The target was an exonuclease domain-containing protein from Aquirhabdus.

Target sequence: MSLENIPHRPIFIDCEASSLSARSFPIEVAWGSELGKIESYLINPSDIKEWVDWSEDSQRIHGISLKQLFEDGVDPHWLCQRMNESLAGQVLYSDVPRYDLRWIQALFTACGQSMTFVVGDAIWLMIRLMSQDVLAAPDVFDEPLFDILETTKKELGRQHRAAWDVEYLLHCWEKVNAATAE

Starting minibinder sequence: MSLRREQRRIDRRAEEMEQAAVEVIRNADPLSPEYQATIERMHREHQEYYDENWPITDEFREALRGEGIIK

Backbone model:
Amino acid sequence: MSLENIPHRPIFIDCEASSLSARSFPIEVAWGSELGKIESYLINPSDIKEWVDWSEDSQRIHGISLKQLFEDGVDPHWLCQRMNESLAGQVLYSDVPRYDLRWIQALFTACGQSMTFVVGDAIWLMIRLMSQDVLAAPDVFDEPLFDILETTKKELGRQHRAAWDVEYLLHCWEKVNAATAE
Amino acid sequence: MSLRREQRRIDRRAEEMEQAAVEVIRNADPLSPEYQATIERMHREHQEYYDENWPITDEFREALRGEGIIK
């Protein structure tokens, strides 16, 4: 049963956040299961009084300003509804779910809504795929997987936005599938 | 490398919890209040597990930044 929980086209998700503190809030989210069909949204924090923690270090990395969020960000309530309608019953795979779950939960909590989907671990998903037909222990695949992650990162170059991170994971997924197929 | 191995080792319980959640939502009505309450409980348990077993330290944050895992 659990060995067959490997979706053919997993949905990957990534968030950018205002900071890395306990008070951080999401400022961008992206998800998708297919290159060229990635949804992404900036999130306007202006009507959520608790969303004030801002890190200049984080901004230097993602390049998103508060002004951009006010001008181009979507309503957080609309975003929760969009996610719940689009993703109901799905698993969204993150390469760092410890942070992404916290930020998505912060979004849903601020809007008084409940998620209809699960946030899961993209790294474990890829290890499951690599190990599904092999008698070796799953940790034998750590280094081959990390090589794929590094190779893909070098091939795509560096971008600092949520949609790039989803695109990156989709490319990693393609490489893991190729490595496990003939 | 050692960070990725540590992440995997620590995440084994989280993987088991994820697979349990997937089992609950399989062929289920995700819009029903019962299943939404179950998902909320499972995510809360995931977050509590992470908070207890993966304390967020400055050293850990810098390691994740160095790997490009977080921004």

Each reported effect rests on a computed assessment of a predicted structure; nothing was measured.

Predicted affinity after the binder mutations p.Arg5Tyr and p.Glu67Lys stood below that of the starting design, which remained the incumbent. Arg5, in helix 1, had formed a salt bridge with target Glu143. Glu67, in helix 3, had sat near the like charge of target Glu150 and hydrogen-bonded through its backbone to target Lys153. The lost salt bridge may have outweighed any relief of repulsion, but the mutant could not be placed reliably on the target.

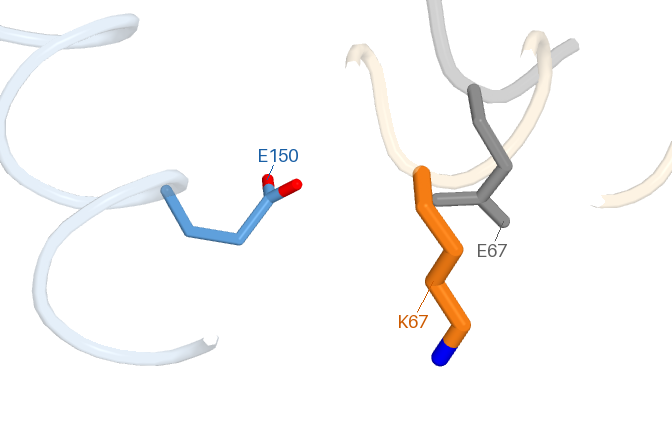
The p.Glu67Lys site, with the old side chain in gray, the new one in orange and target Glu150 in blue. Throughout, dashed lines are the polar contacts of just the one model drawn; some don't hold up in repeat predictions, and the text doesn't count them.

Together, p.Pro30Ala and p.Glu67Gly disfavored predicted binding. Pro30, in a binder loop, had rested against target Ala88 and Gly89. The mutant's position on the target was uncertain, leaving its contacts unknown. Removing a proline and putting glycine in a helix both loosen a backbone, which may have contributed.

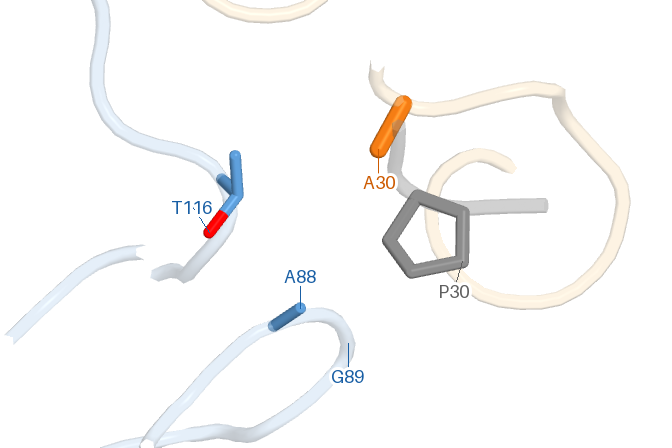
The p.Pro30Ala site with target Ala88, Gly89 and Thr116.

The computed binding verdict on p.Met1Ile with p.Glu23Trp was that it worsened. Neither the binder's terminal Met1 nor its helix 1 residue Glu23 had held a consistent target contact, and no dependable bound arrangement emerged afterward. The contacts did not explain this result.

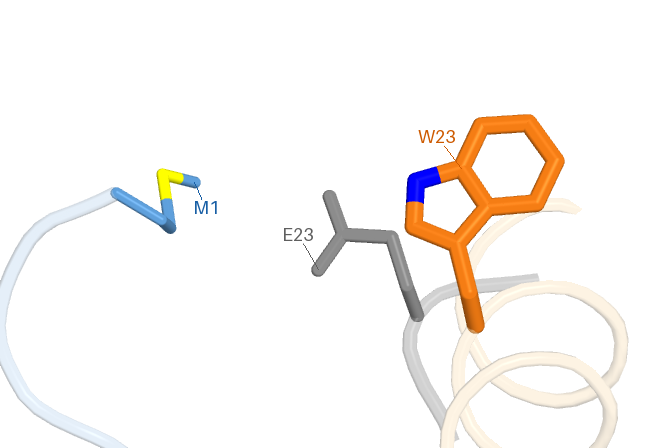
The p.Glu23Trp site with the target's Met1.

When p.Arg12Asn and p.Glu67Asn were tried, modelled binding dropped. Arg12, in helix 1, had lain against target Trp124. Asparagine offers less surface to an aromatic ring and suits helices poorly, but with two changes and no trustworthy placement, neither mutation could be singled out.

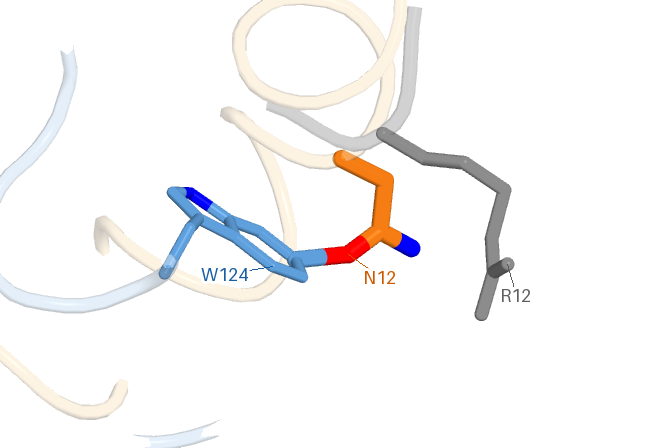
The p.Arg12Asn site with target Trp124.

Put simply, p.His43Ser was predicted to make the binder stick more tightly, and this mutant became the incumbent. His43, in helix 2, had touched target Leu101 and Val118 and hydrogen-bonded to the backbone of Val119. Serine only grazed target Leu101, Gln105, Met115 and Phe117, but the binder shifted, bringing its Ile39, Glu40 and Gln47 against target Val118, Ser114 and Arg102, respectively. Binder Arg8 lost its contact with target Trp124 and its salt bridge to Asp142. The smaller side chain probably let more of helix 2 settle onto the surface.

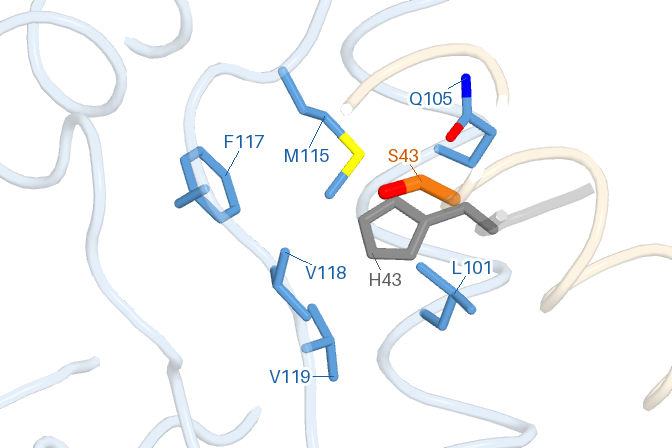
The p.His43Ser site with target Leu101, Gln105, Met115, Phe117, Val118 and Val119.

Computed affinity after p.Glu15Tyr stood above that of the incumbent, and the mutation was kept. Glu15, in helix 1, had contacted target Trp124; tyrosine retained that contact and also reached Arg128, Val134 and Leu135. An aromatic ring plausibly covered this largely nonpolar patch better than a carboxylate. Elsewhere, binder Arg61 gained a hydrogen bond to the backbone of target Leu20, while binder Glu18 lost a salt bridge to target Arg128.

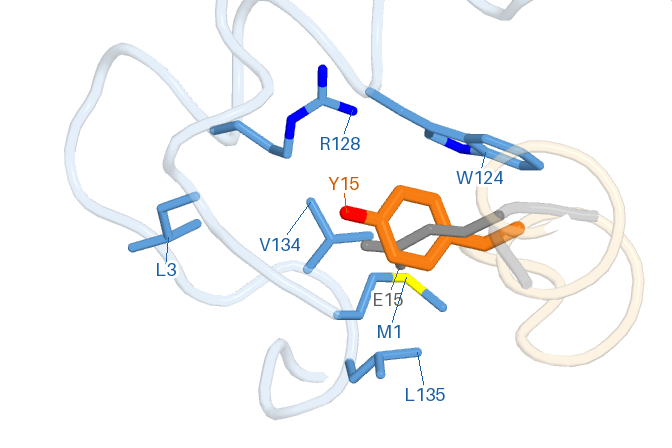
The p.Glu15Tyr site with target residues including Trp124, Arg128, Val134 and Leu135.

Within the same helix, p.Asp11Glu strongly disfavored predicted binding and was discarded. Asp11 had only brushed target Trp124, whereas the longer glutamate put its negative charge close to target Asp121. The binder moved, and its Tyr15, Ile56 and Phe60 lost contact with target Leu135, Tyr99 and Arg98, respectively. Repulsion was a likely cause, which new contacts near the binder's C-terminus did not offset.

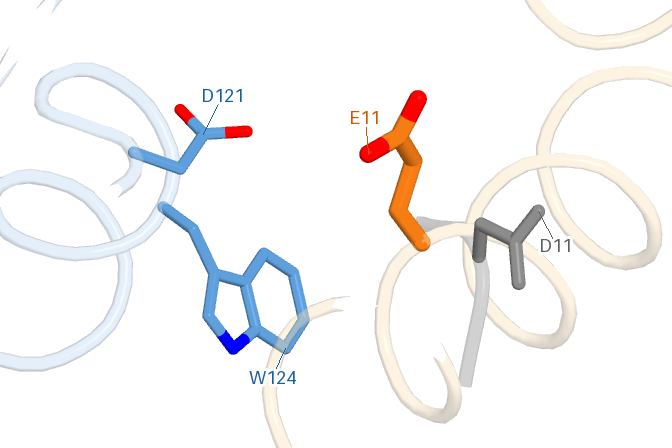
The p.Asp11Glu site with target Asp121 and Trp124.

For p.Tyr50Ile, the modelled verdict was weaker binding, so tyrosine stayed. From helix 2, Tyr50 had spanned target Pro97, Arg98 and Leu101, while isoleucine reached only Arg98. Binder Gln36 and Gln47 also came away from target Thr116 and Leu101. The shorter, branched side chain apparently could not replace the ring's broad face.

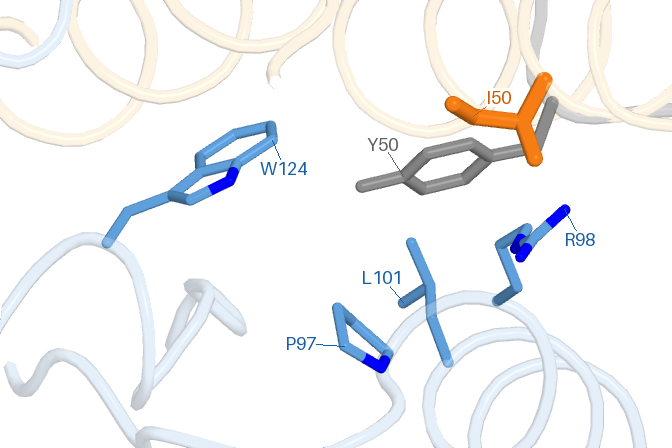
The p.Tyr50Ile site with target Pro97, Arg98, Leu101 and Trp124.

The next mutant tried p.Glu16Lys, p.Gln19Arg and p.Ile56Leu; predicted binding dropped sharply, and none was kept. In helix 1, Glu16 had lacked a stable partner and Gln19 had hydrogen-bonded to target Asn5. The loop residue Ile56 had nestled against target Tyr99 and Arg102. Either interaction may have been disturbed, but the mutant's placement was too uncertain to tell.

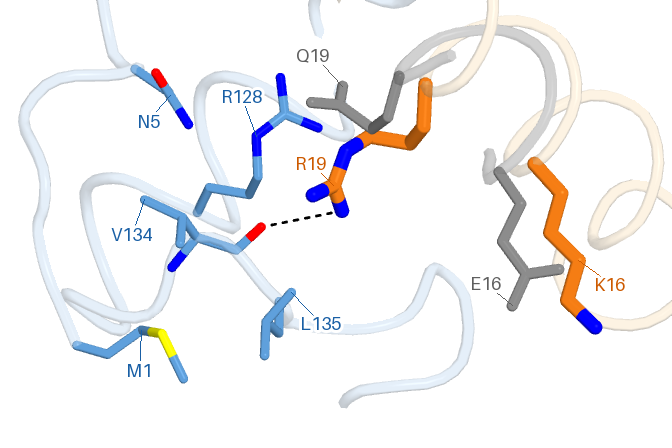
The p.Gln19Arg and p.Glu16Lys sites with target Met1, Asn5, Arg128, Val134 and Leu135.

In short, p.Asp11Gln, p.Ile25Arg and p.Glu40Ser made the binder hold more tightly in the prediction, and all three were carried forward. Gln11 lay against target Asp121 and Trp124. Further along helix 1, Ile25 had touched target Gly89 and Val118, whereas arginine hydrogen-bonded to the Gly89 backbone. In helix 2, Ser40 exchanged glutamate's hydrogen bond to target Ser114 for one to the backbone of Met115.

The binder also repositioned, with its Ala14 meeting target Gly120, its Glu18 moving from Gly120 to Val91, and its Arg12 and Tyr15 leaving target Leu135. Glutamine has glutamate's reach without its charge, which fitted the repulsion inferred earlier at position 11, although no mutation here could claim the gain alone.

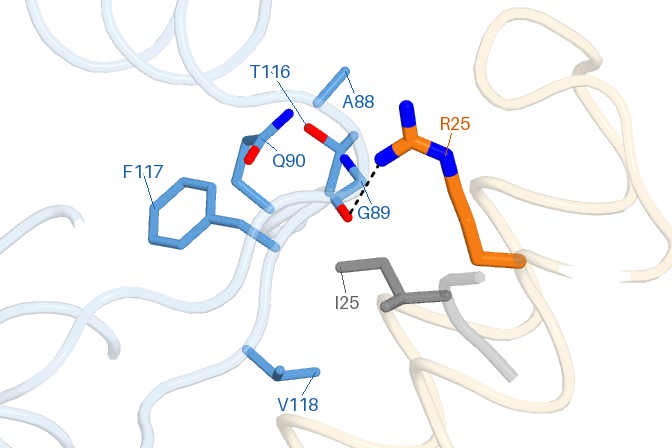
The p.Ile25Arg site with target Ala88, Gly89, Gln90, Thr116, Phe117 and Val118.

Expected affinity after p.Gln47Glu stood far below that of the incumbent. Gln47, in helix 2, had fitted against target Leu101, Arg102 and Gln105 and hydrogen-bonded to the Arg102 backbone. Glutamate kept only the packing against Arg102. Helix 1 gained contacts near its start, but binder Arg25 lost its hydrogen bond to target Gly89, and binder Ser43 left target Met115. A carboxylate cannot donate a hydrogen bond as an amide can and is costly to shield from water, which may explain why a nearby arginine did not rescue it.

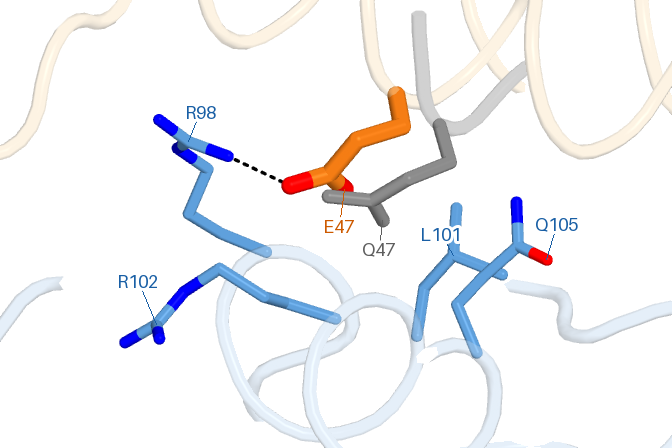
The p.Gln47Glu site with target Arg98, Leu101, Arg102 and Gln105.

The pair p.Ala28Thr and p.Arg61Ile favored computed binding and joined the incumbent. Loop position 28 had no persistent target contact before or after. In helix 3, Ile61 leaned on target Leu20 as arginine had, while binder Arg8 lost its packing against target Asp139. A nonpolar side chain may have suited the leucine better, but the contacts did not establish a cause.

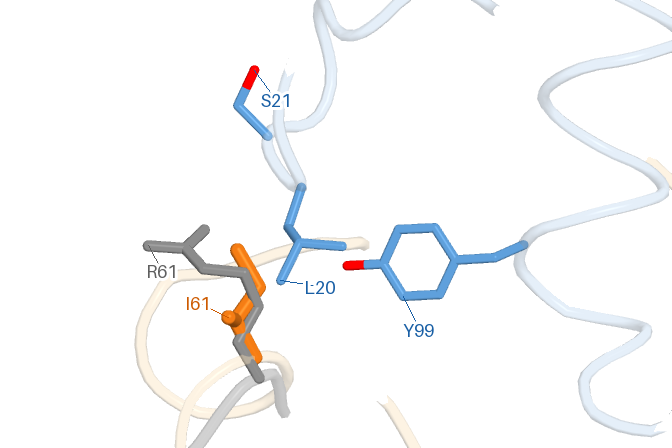
The p.Arg61Ile site with target Leu20, Ser21 and Tyr99.

The predicted verdict on p.Gln7Ile, p.Pro30Lys and p.Ile39Phe was much weaker binding, and the incumbent stood. Positions 7, in helix 1, and 30, in the loop, made no lasting contact in either design. Ile39, in helix 2, had covered target Thr116, Phe117 and Val118; phenylalanine exchanged Val118 for Gly89. The binder shifted, separating its Ala21 from target Val118 and its Gln11 from Asp121, and breaking its Arg8 salt bridge to Asp139. The ring may have been too bulky, though losing the proline could also have mattered.

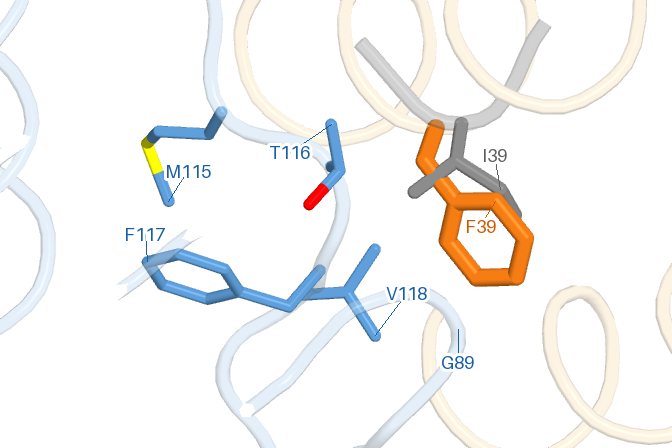
The p.Ile39Phe site with target Gly89, Met115, Thr116, Phe117 and Val118.

When p.Gln7Ile was tried with p.Tyr49Phe in helix 2, modelled binding fell, and both were dropped. Neither position engaged the target consistently, before or after. Binder Arg8 and Glu18 lost salt bridges to target Asp139 and Arg128, while new contacts included a hydrogen bond from binder Tyr15 to Arg128. The effect seemed indirect, and p.Gln7Ile was never tested alone.

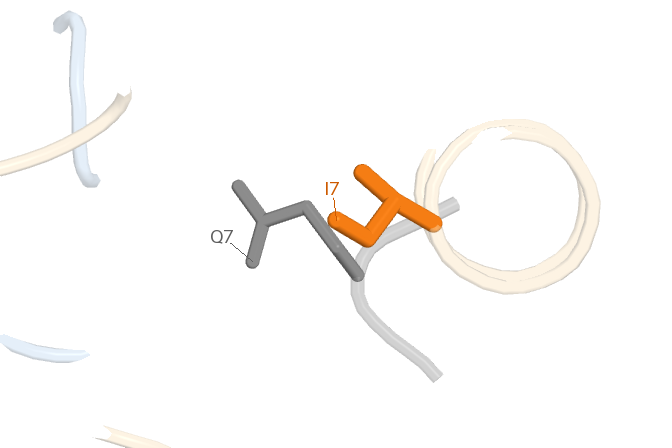
The p.Gln7Ile site, with no target residue near enough to be drawn.

Put plainly, p.His46Met was expected to make the binder stick less tightly, so histidine was retained. Both side chains reached from helix 2 to target Leu101. With methionine, binder Trp54, Gly68 and Ile70 gained contacts, but the binder lost its Ser43 hydrogen bond to the target's Phe117 backbone, its Ala14 contact with Gly120 and its Arg8 salt bridge to Asp139. Histidine may have helped seat the helices, though its own contact did not explain the difference.

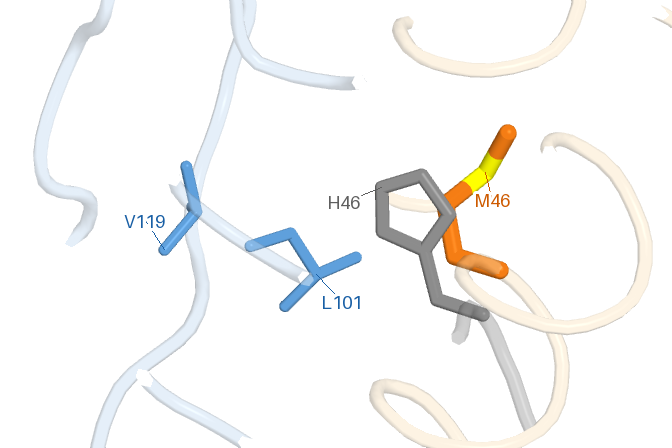
The p.His46Met site with target Leu101 and Val119.

The best design overall carried p.Asp11Gln, p.Glu15Tyr, p.Ile25Arg, p.Ala28Thr, p.Glu40Ser, p.His43Ser and p.Arg61Ile. Its predicted binding was far better than that of the starting design, and its interface was modelled with confidence.

Final sequence: MSLRREQRRIQRRAYEMEQAAVEVRRNTDPLSPEYQATISRMSREHQEYYDENWPITDEFIEALRGEGIIK

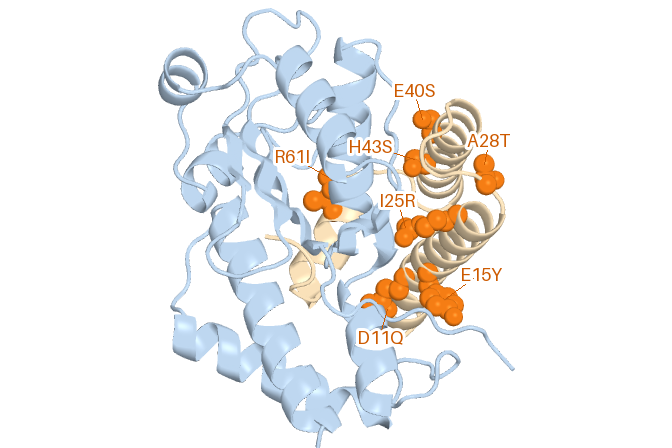
The whole final complex, with the target in pale blue, the binder in pale orange and side chains that differ from the start as orange spheres.

Along helix 1, the predictions favored an aromatic residue at binder position 15, against target Trp124 and Arg128, and a design with a neutral amide at 11, beside target Asp121. Binder Arg8 and Glu18 supplied salt bridges to target Asp139 and Arg128, and binder Arg25 bonded to the target's Gly89 backbone. Along helix 2, they favored a small residue at 43 facing target Met115 and Phe117, glutamine at 47 for the Arg102 backbone, and a broad ring at 50 across Pro97, Arg98 and Leu101, with binder Ile39 and His46 retained. Further along, the binder's nonpolar Ile56, Phe60, Ile61, Leu64 and Ile70 covered the target surface around Leu20, Arg98 and Tyr99.

The clearest changes to avoid, according to the predictions, were glutamate at binder position 11 or 47, followed by isoleucine at 50 and methionine at 46. Extra bulk at 39 was suspect, although it was tested only alongside other mutations.